The site on this DUF739 family protein from Peptoniphilus posed a problem of mixed chemistry: aromatic and aliphatic side chains lay among polar and charged groups, spread over both helices and loops. A binder had to cover the greasy surface without stranding polar groups away from water. The starting point was a helical minibinder of 79 residues. All structures were computed, and the effect of each change was inferred from a prediction of the interface rather than measured.

Target sequence: MFDYSKLKGRIVEKFDTYKNFTRYLDMGSTTFYSKMHNLSDFTSQEIFQICNLLDIPHKEIPIYFFTVKVQKNEQYKGA

Starting binder: SNEQLKKIVEAFIAVLAKAVKKNKGKKPSPAAKALIKRAKSFIDEYEDMLEEDDDLDDDLKAYLRKAIAEAKHYIKLLQ

Predicted complex (target, then binder):
């Protein structure tokens, strides 16, 4: 699963809510929610549109979209 | 548009290449397995584009075929 925490932070910073943000995408808010929760993957075209709206430079694409969740840290936090 | 798609593909291929170096001769980590799944999703997306969109630029077609081959190669190395 991918960690979209930085993507979420950038969206909130620039648009406040997912609903406000998705108004500028060719994607419904339900579909966007599913992708943010790893129920489906962003396409290359969707990544391109999101980066343009959020002013994300191409060098930072892996940080926002290709960071895998680290499950071991959750074990150390509260178990 | 074509240049931005190429930059997204380059970013993901670099992530795969880095994962291959980290997992050289090892069983795939949970992170590597997630990247393999994501790579297969990109391959499906690009194969569909090559089959369905006859208006694709010849340079972009050649680029996508090369990217598919590279991704498949890295998947084999990660598995």
């Amino acid at each position: 699963m991918f960690d979209y925490s930085k993507l979420k932070g950038r969206i909130v910073e620039k648009f406040d809510t997912y609903k406000n943000f998705t108004r500028y995408l060719d994607m419904g808010s339900t579909t966007f929610y599913s992708k943010m929760h790893n129920l489906s993957d962003f396409t290359s075209q969707e990544i391109f549109q999101i980066c343009n709206l959020l002013d994300i430079p191409h060098k930072e694409i892996p940080i926002y979209f290709f960071t895998v969740k680290v499950q071991k840290n959750e074990q150390y936090k509260g178990a | 548009s074509n240049e931005q798609l190429k930059k997204i593909v380059e970013a993901f291929i670099a992530v795969l290449a880095k994962a291959v170096k980290k997992n050289k001769g090892k069983k795939p980590s949970p992170a590597a397995k997630a990247l393999i799944k994501r790579a297969k999703s990109f391959i499906d997306e690009y194969e569909d584009m090559l089959e369905e969109d006859d208006d694709l630029d010849d340079d972009l077609k050649a680029y996508l075929r090369k990217a598919i081959a590279e991704a498949k190669h890295y998947i084999k190395l990660l598995q």

The binder's helix 1 lay across the target's Ser44, Ile47, Phe48, His58, Ile61, Pro62 and Phe66. Helix 2 met target Phe2, Phe66, Val68 and the stretch from Asp41 to Ser44. Each variant was made from the best design so far, called the template.

The first variant combined Q4E in helix 1 with A31E in helix 2 and was predicted to bind more tightly. Binder Glu4 rested against target Phe48 as the glutamine had, and Glu31 took over the alanine's contact with target Val68. With the partners unchanged, the contacts did not explain the gain. Both glutamates entered the template.

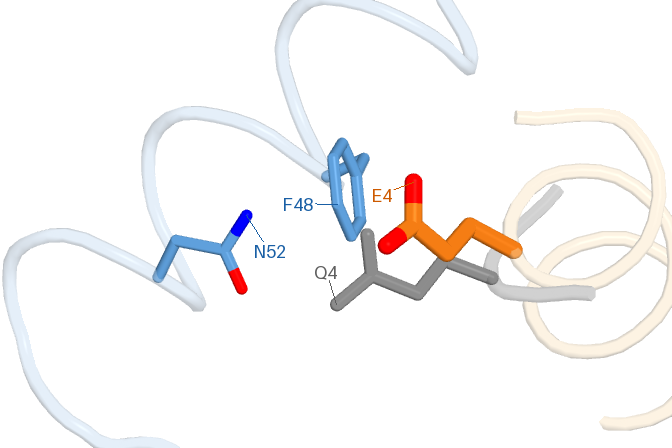
Q4E is shown near target Phe48 and Asn52, with the old side chain gray, the new one orange and target residues blue. In every panel, a dashed line is a polar contact in that particular model; the text goes by what most predictions agree on, which may be fewer bonds.

K7H with I8F, both in helix 1, was far inferior by the score. Binder His7 only grazed target His58, against which the lysine had lain. Phe8 kept the isoleucine's partners and also reached target Phe66, but binder Glu4 left target Phe48, and binder Arg38 traded its hydrogen bond to the backbone of target Phe42 for one to Tyr4. The larger ring may have shifted the binder's seating.

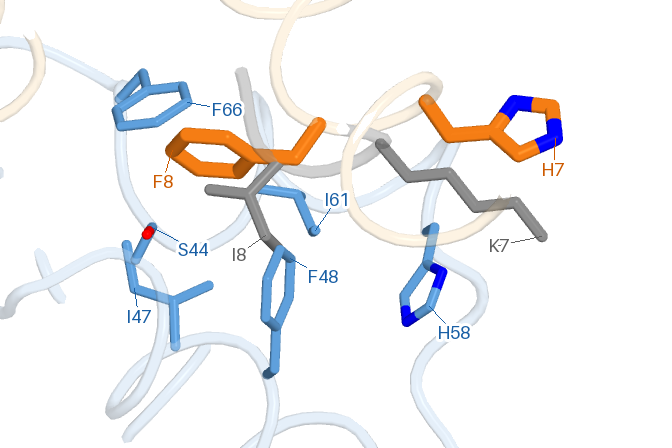
I8F and K7H are shown with target Ser44, Ile47, Phe48, His58, Ile61 and Phe66.

Pairing I8W with Y46S was predicted to be very harmful. In the template, Ile8 nestled among target Ser44, Ile47, Phe48 and Ile61, while Tyr46 in helix 2 hydrogen-bonded to that serine. The variant could not be placed reliably, so crowding by tryptophan and loss of the tyrosine's reach remained conjectures.

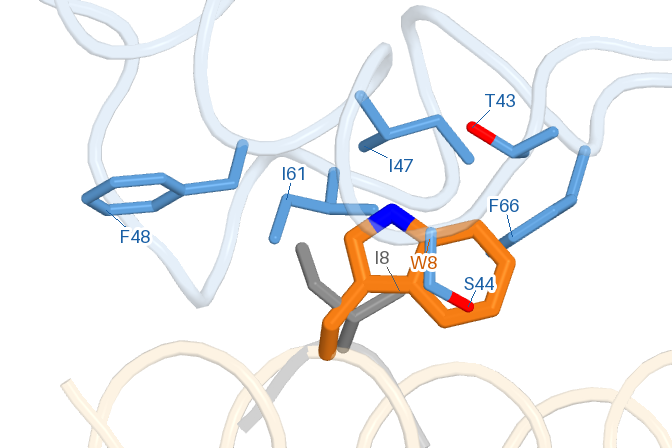
I8W is laid onto the template's pose beside target Thr43, Ser44, Ile47, Phe48, Ile61 and Phe66.

K7E and L35M together were expected to reduce affinity. Despite its reversed charge, binder Glu7 still touched target His58. In helix 2, Leu35 had spanned target Phe2 and Val68, whereas methionine met only Phe2. The effect of the charge could not be separated from that of the more flexible side chain.

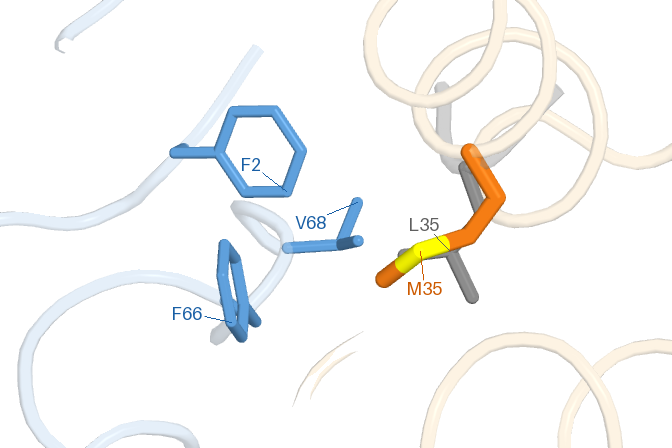
L35M appears with target Phe2, Phe66 and Val68.

A variant carrying F42I and Y46D in helix 2 was predicted to bind more weakly. The binder's Phe42 had leaned on target Ser44 and Phe66, and its Tyr46 had both covered and hydrogen-bonded to the serine. Neither replacement kept a lasting contact, probably because both were too short to reach where the rings had.

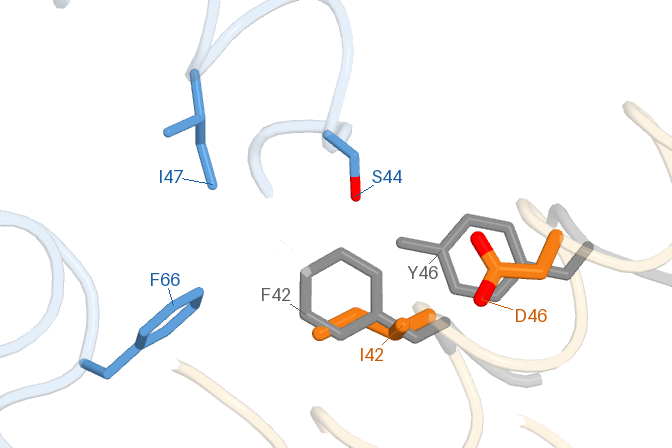
F42I and Y46D are drawn with target Ser44, Ile47 and Phe66.

I8Y with E31M was markedly inferior by the score. No dependable binding arrangement emerged, so it was unclear whether Met31 preserved the glutamate's contact with target Val68. Every aromatic tried at binder position 8 had accompanied a large loss, suggesting limited room near target Ile47 and Phe48, although none was tested alone.

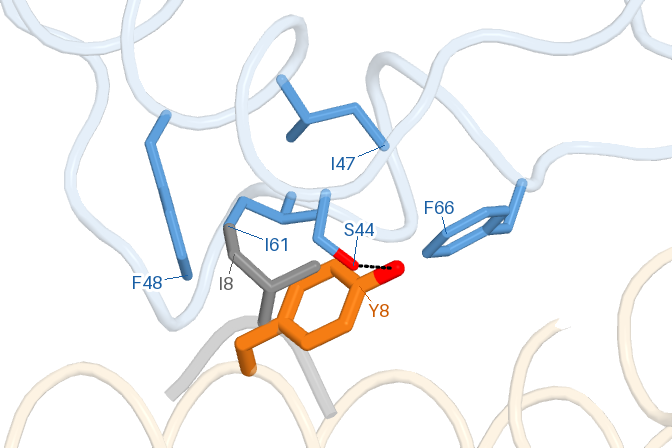
I8Y is shown among target Ser44, Ile47, Phe48, Ile61 and Phe66.

The helix 2 changes S41D and E45S were expected to reduce affinity sharply. In the template, Ser41 brushed target Asp41, while Glu45 lay against target Thr43 and hydrogen-bonded to the backbone of Ser44. The variant's placement was uncertain, but a new carboxylate could have repelled the target's aspartate, and serine may have fallen short of the backbone.

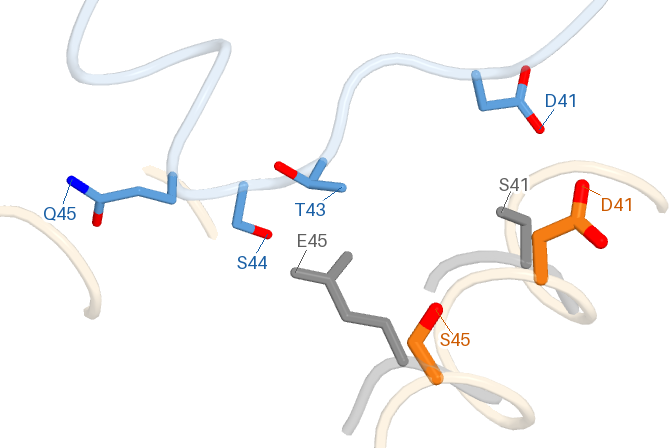
E45S and S41D are overlaid on the template's pose with target Asp41, Thr43, Ser44 and Gln45.

Combining I8V with R38Y was predicted to be harmful. Binder Val8 retained all the isoleucine's partners. Tyr38, like the arginine, met target Phe2 and Asp41 and bonded to the backbone of target Phe42, and it also reached Phe66. Farther along helix 2, however, the binder's own Phe42 lost target Ser44 and Phe66, and its Glu45 lost the backbone hydrogen bond. Those losses, or the removal of a positive charge beside target Asp41, may have been responsible.

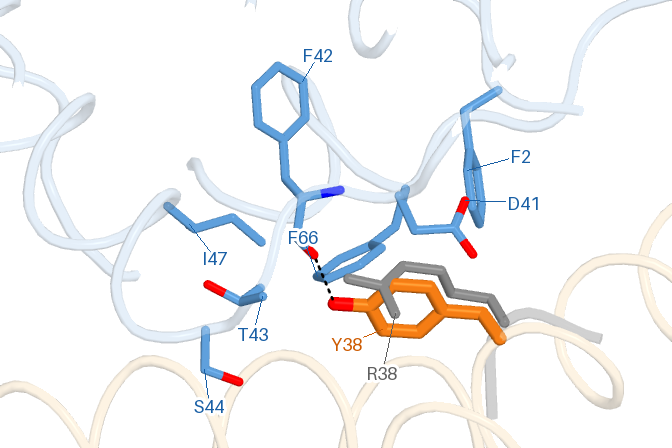
R38Y appears with target Phe2, Asp41, Phe42, Thr43, Ser44, Ile47 and Phe66.

P30R with L35M was predicted to be harmless, though no improvement, and the template was kept. In helix 2, Arg30 reached target Gln71, where proline had made no regular contact. Binder Met35 held on to target Phe2 and exchanged Val68 for Phe66. Methionine thus seemed tolerable in this pairing, unless the arginine masked a cost.

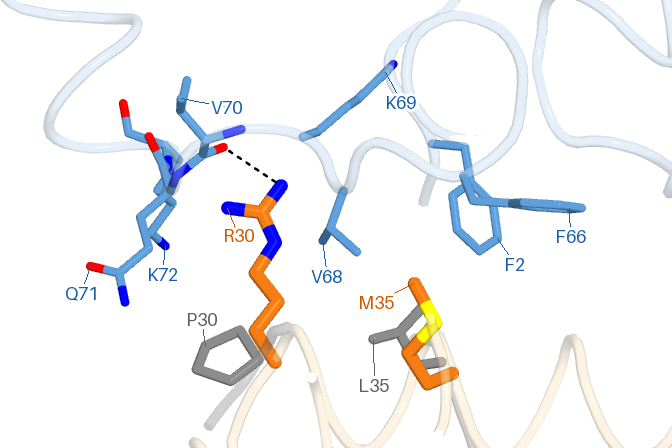
L35M and P30R are shown with target Phe2, Phe66 and Val68 through Lys72.

Weaker binding was predicted for E4D with L35I. Binder Asp4 still met target Phe48, but Ile35 gave up target Val68 and scarcely reached Phe2. Nearby, binder Arg38 moved from target Asp41 and the Phe42 backbone toward Tyr4, Phe66 and the Phe65 backbone. Isoleucine branches closer to the main chain than leucine does, which may have suited this surface less well.

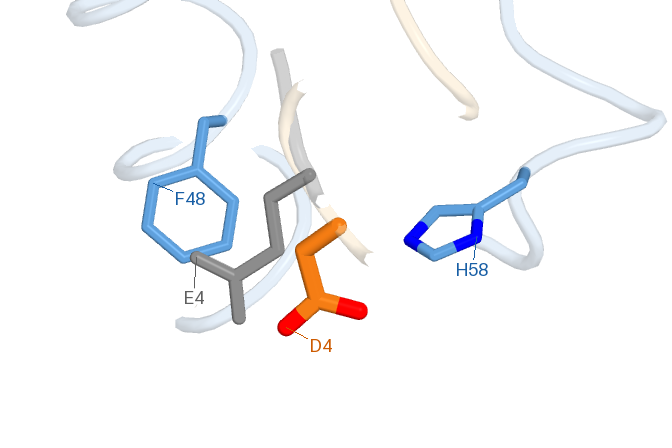
E4D is drawn beside target Phe48 and His58.

A11Q plus F42V was inferior by the score. In helix 1, the small Ala11 had fitted against target Ile61 and Pro62, while glutamine met His58 and Pro62 instead. Binder Val42 lost the phenylalanine's hold on target Ser44 and Phe66, as isoleucine had, again suggesting that a short branched residue could not replace the ring.

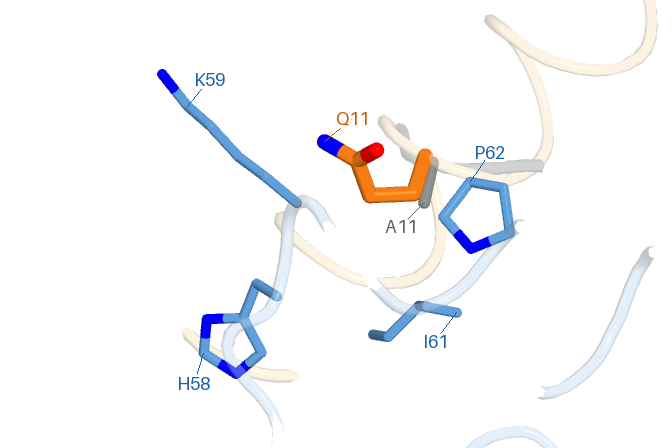
A11Q appears with target His58, Lys59, Ile61 and Pro62.

F12N and E31L were expected to reduce affinity greatly. The template's Phe12, in helix 1, lay against target Phe66, and its Glu31 against target Val68. The prediction gave no trustworthy view of the new contacts. Replacing an aromatic partner of Phe66 with a small polar amide was a plausible cause, though the leucine could have contributed.

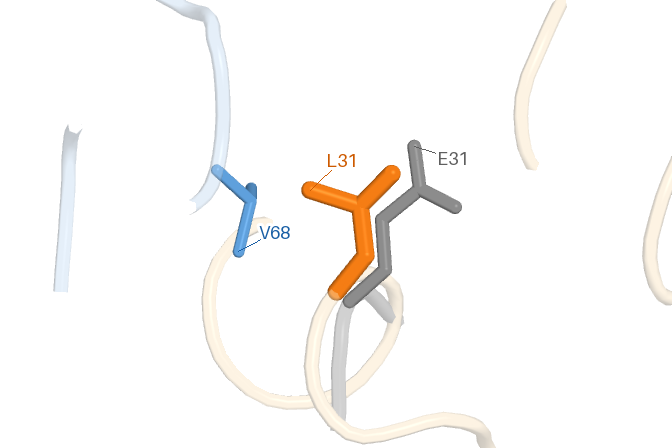
E31L is laid onto the template's pose next to target Val68.

I8V with A71L was predicted to bind far more tightly. Binder Val8, one carbon smaller than isoleucine, stayed against target Ser44, Ile47 and Phe48 but no longer met Ile61. Position 71, in helix 3, made no consistent target contact before or after. Valine may have eased the fit, or leucine may have firmed up the binder's fold, but the contacts did not settle which. Both changes were carried into the template.

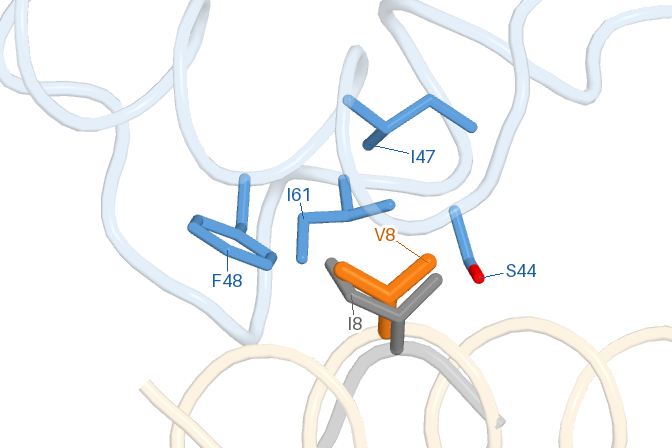
I8V is shown with target Ser44, Ile47, Phe48 and Ile61.

Against this new template, V15A with E45D was predicted to be very harmful. In helix 1, Val15 had covered target Pro62 and Phe66, and alanine held neither. Binder Glu45 had hydrogen-bonded to both the backbone and side chain of target Ser44, whereas aspartate merely skimmed Thr43. Both changes kept the chemical class but shortened the side chain, suggesting that reach mattered.

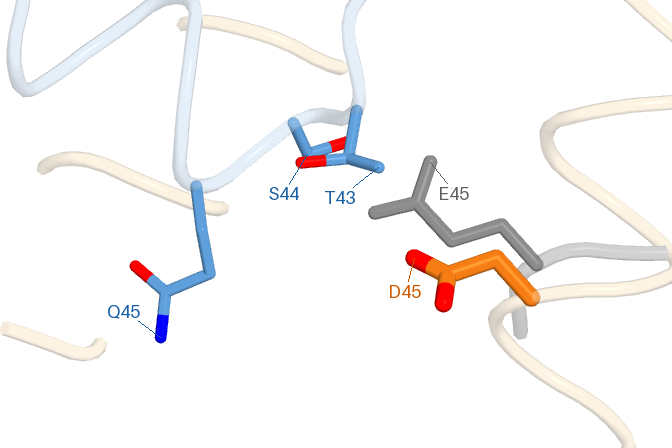
E45D is drawn with target Thr43, Ser44 and Gln45.

The helix 1 pair E4V and F12I was inferior by the score. Binder Val4 kept the contact with target Phe48 but could not make the hydrogen bond to Asn52 that glutamate formed in this template. Ile12 still touched target Phe66, though without an aromatic ring. Hydrogen bonds from binder Arg38 to the target's Phe42 backbone and from binder Ser41 to target Asp41 also disappeared, and new contacts elsewhere apparently did not compensate.

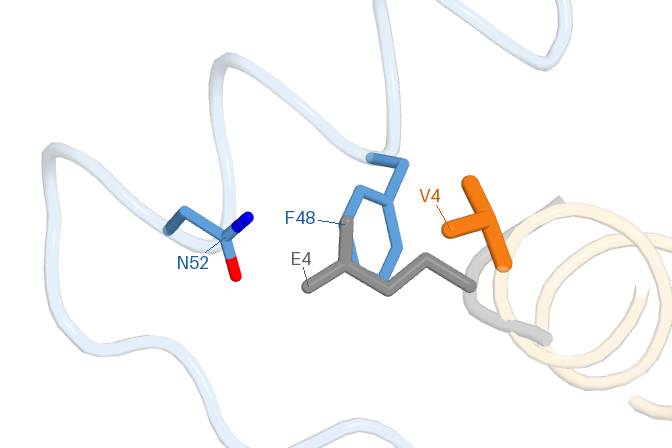
E4V appears beside target Phe48 and Asn52.

K7H with M49S was expected to leave affinity about the same, and neither change was adopted. Binder His7 lay against target His58, as lysine had, and added a hydrogen bond to it. Ser49, in helix 2, lost only the methionine's glancing contact with target Gln45. This tolerance of histidine pointed to I8F as the likelier cause of the earlier loss, although the template differed.

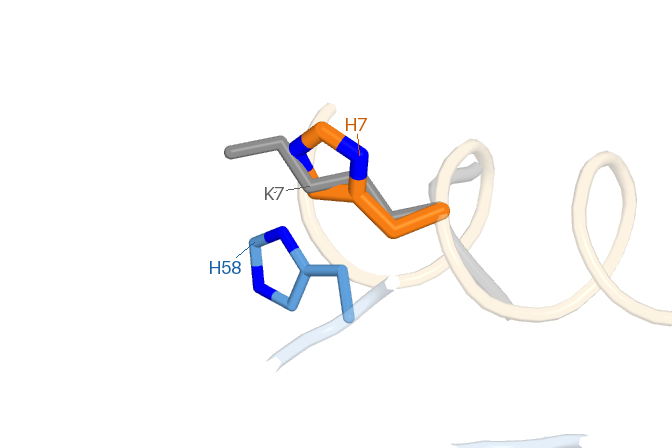
K7H is shown with target His58.

F12W together with Y46Q was predicted to bind much more weakly. In the template, Phe12 met target Phe66 and Tyr46 hydrogen-bonded to target Ser44, but the variant found no convincing position on the target. Tryptophan may have been too bulky, or glutamine a poor substitute for a hydroxyl held on a rigid ring.

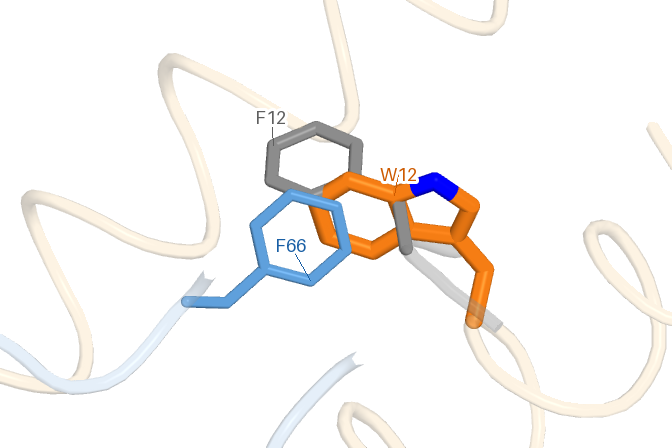
F12W is drawn beside target Phe66.

The best design overall carried Q4E, I8V, A31E and A71L. It was far superior to the start by the score, and its interface was predicted with confidence.

Final binder: SNEELKKVVEAFIAVLAKAVKKNKGKKPSPEAKALIKRAKSFIDEYEDMLEEDDDLDDDLKAYLRKAIAELKHYIKLLQ

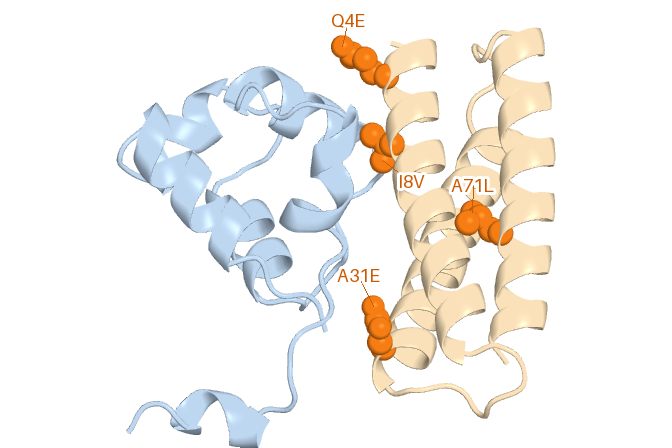
The final complex is shown with the target pale blue, the binder pale orange and the side chains that differ from the start as orange spheres.

Because changes came in pairs, the preferences of single positions remained inferences. On binder helix 1, the predictions favored compact nonpolar residues, with Val8 against target Ile47 and Phe48, Ala11 against Ile61 and Pro62, and Val15 against Pro62 and Phe66. They also favored binder Phe12 beside target Phe66, and a glutamate at position 4 long enough to reach target Asn52. On helix 2, they favored Leu35 across target Phe2 and Val68, and Arg38 forming a salt bridge with target Asp41 and a hydrogen bond to the neighboring backbone. Target Ser44 was best served by the binder's Phe42 ring and by hydrogen bonds from its Glu45 and Tyr46. The predictions disfavored aromatics at binder position 8, replacements for Phe12, an acid facing target Asp41, and shorter side chains at binder positions 15, 42, 45 and 46.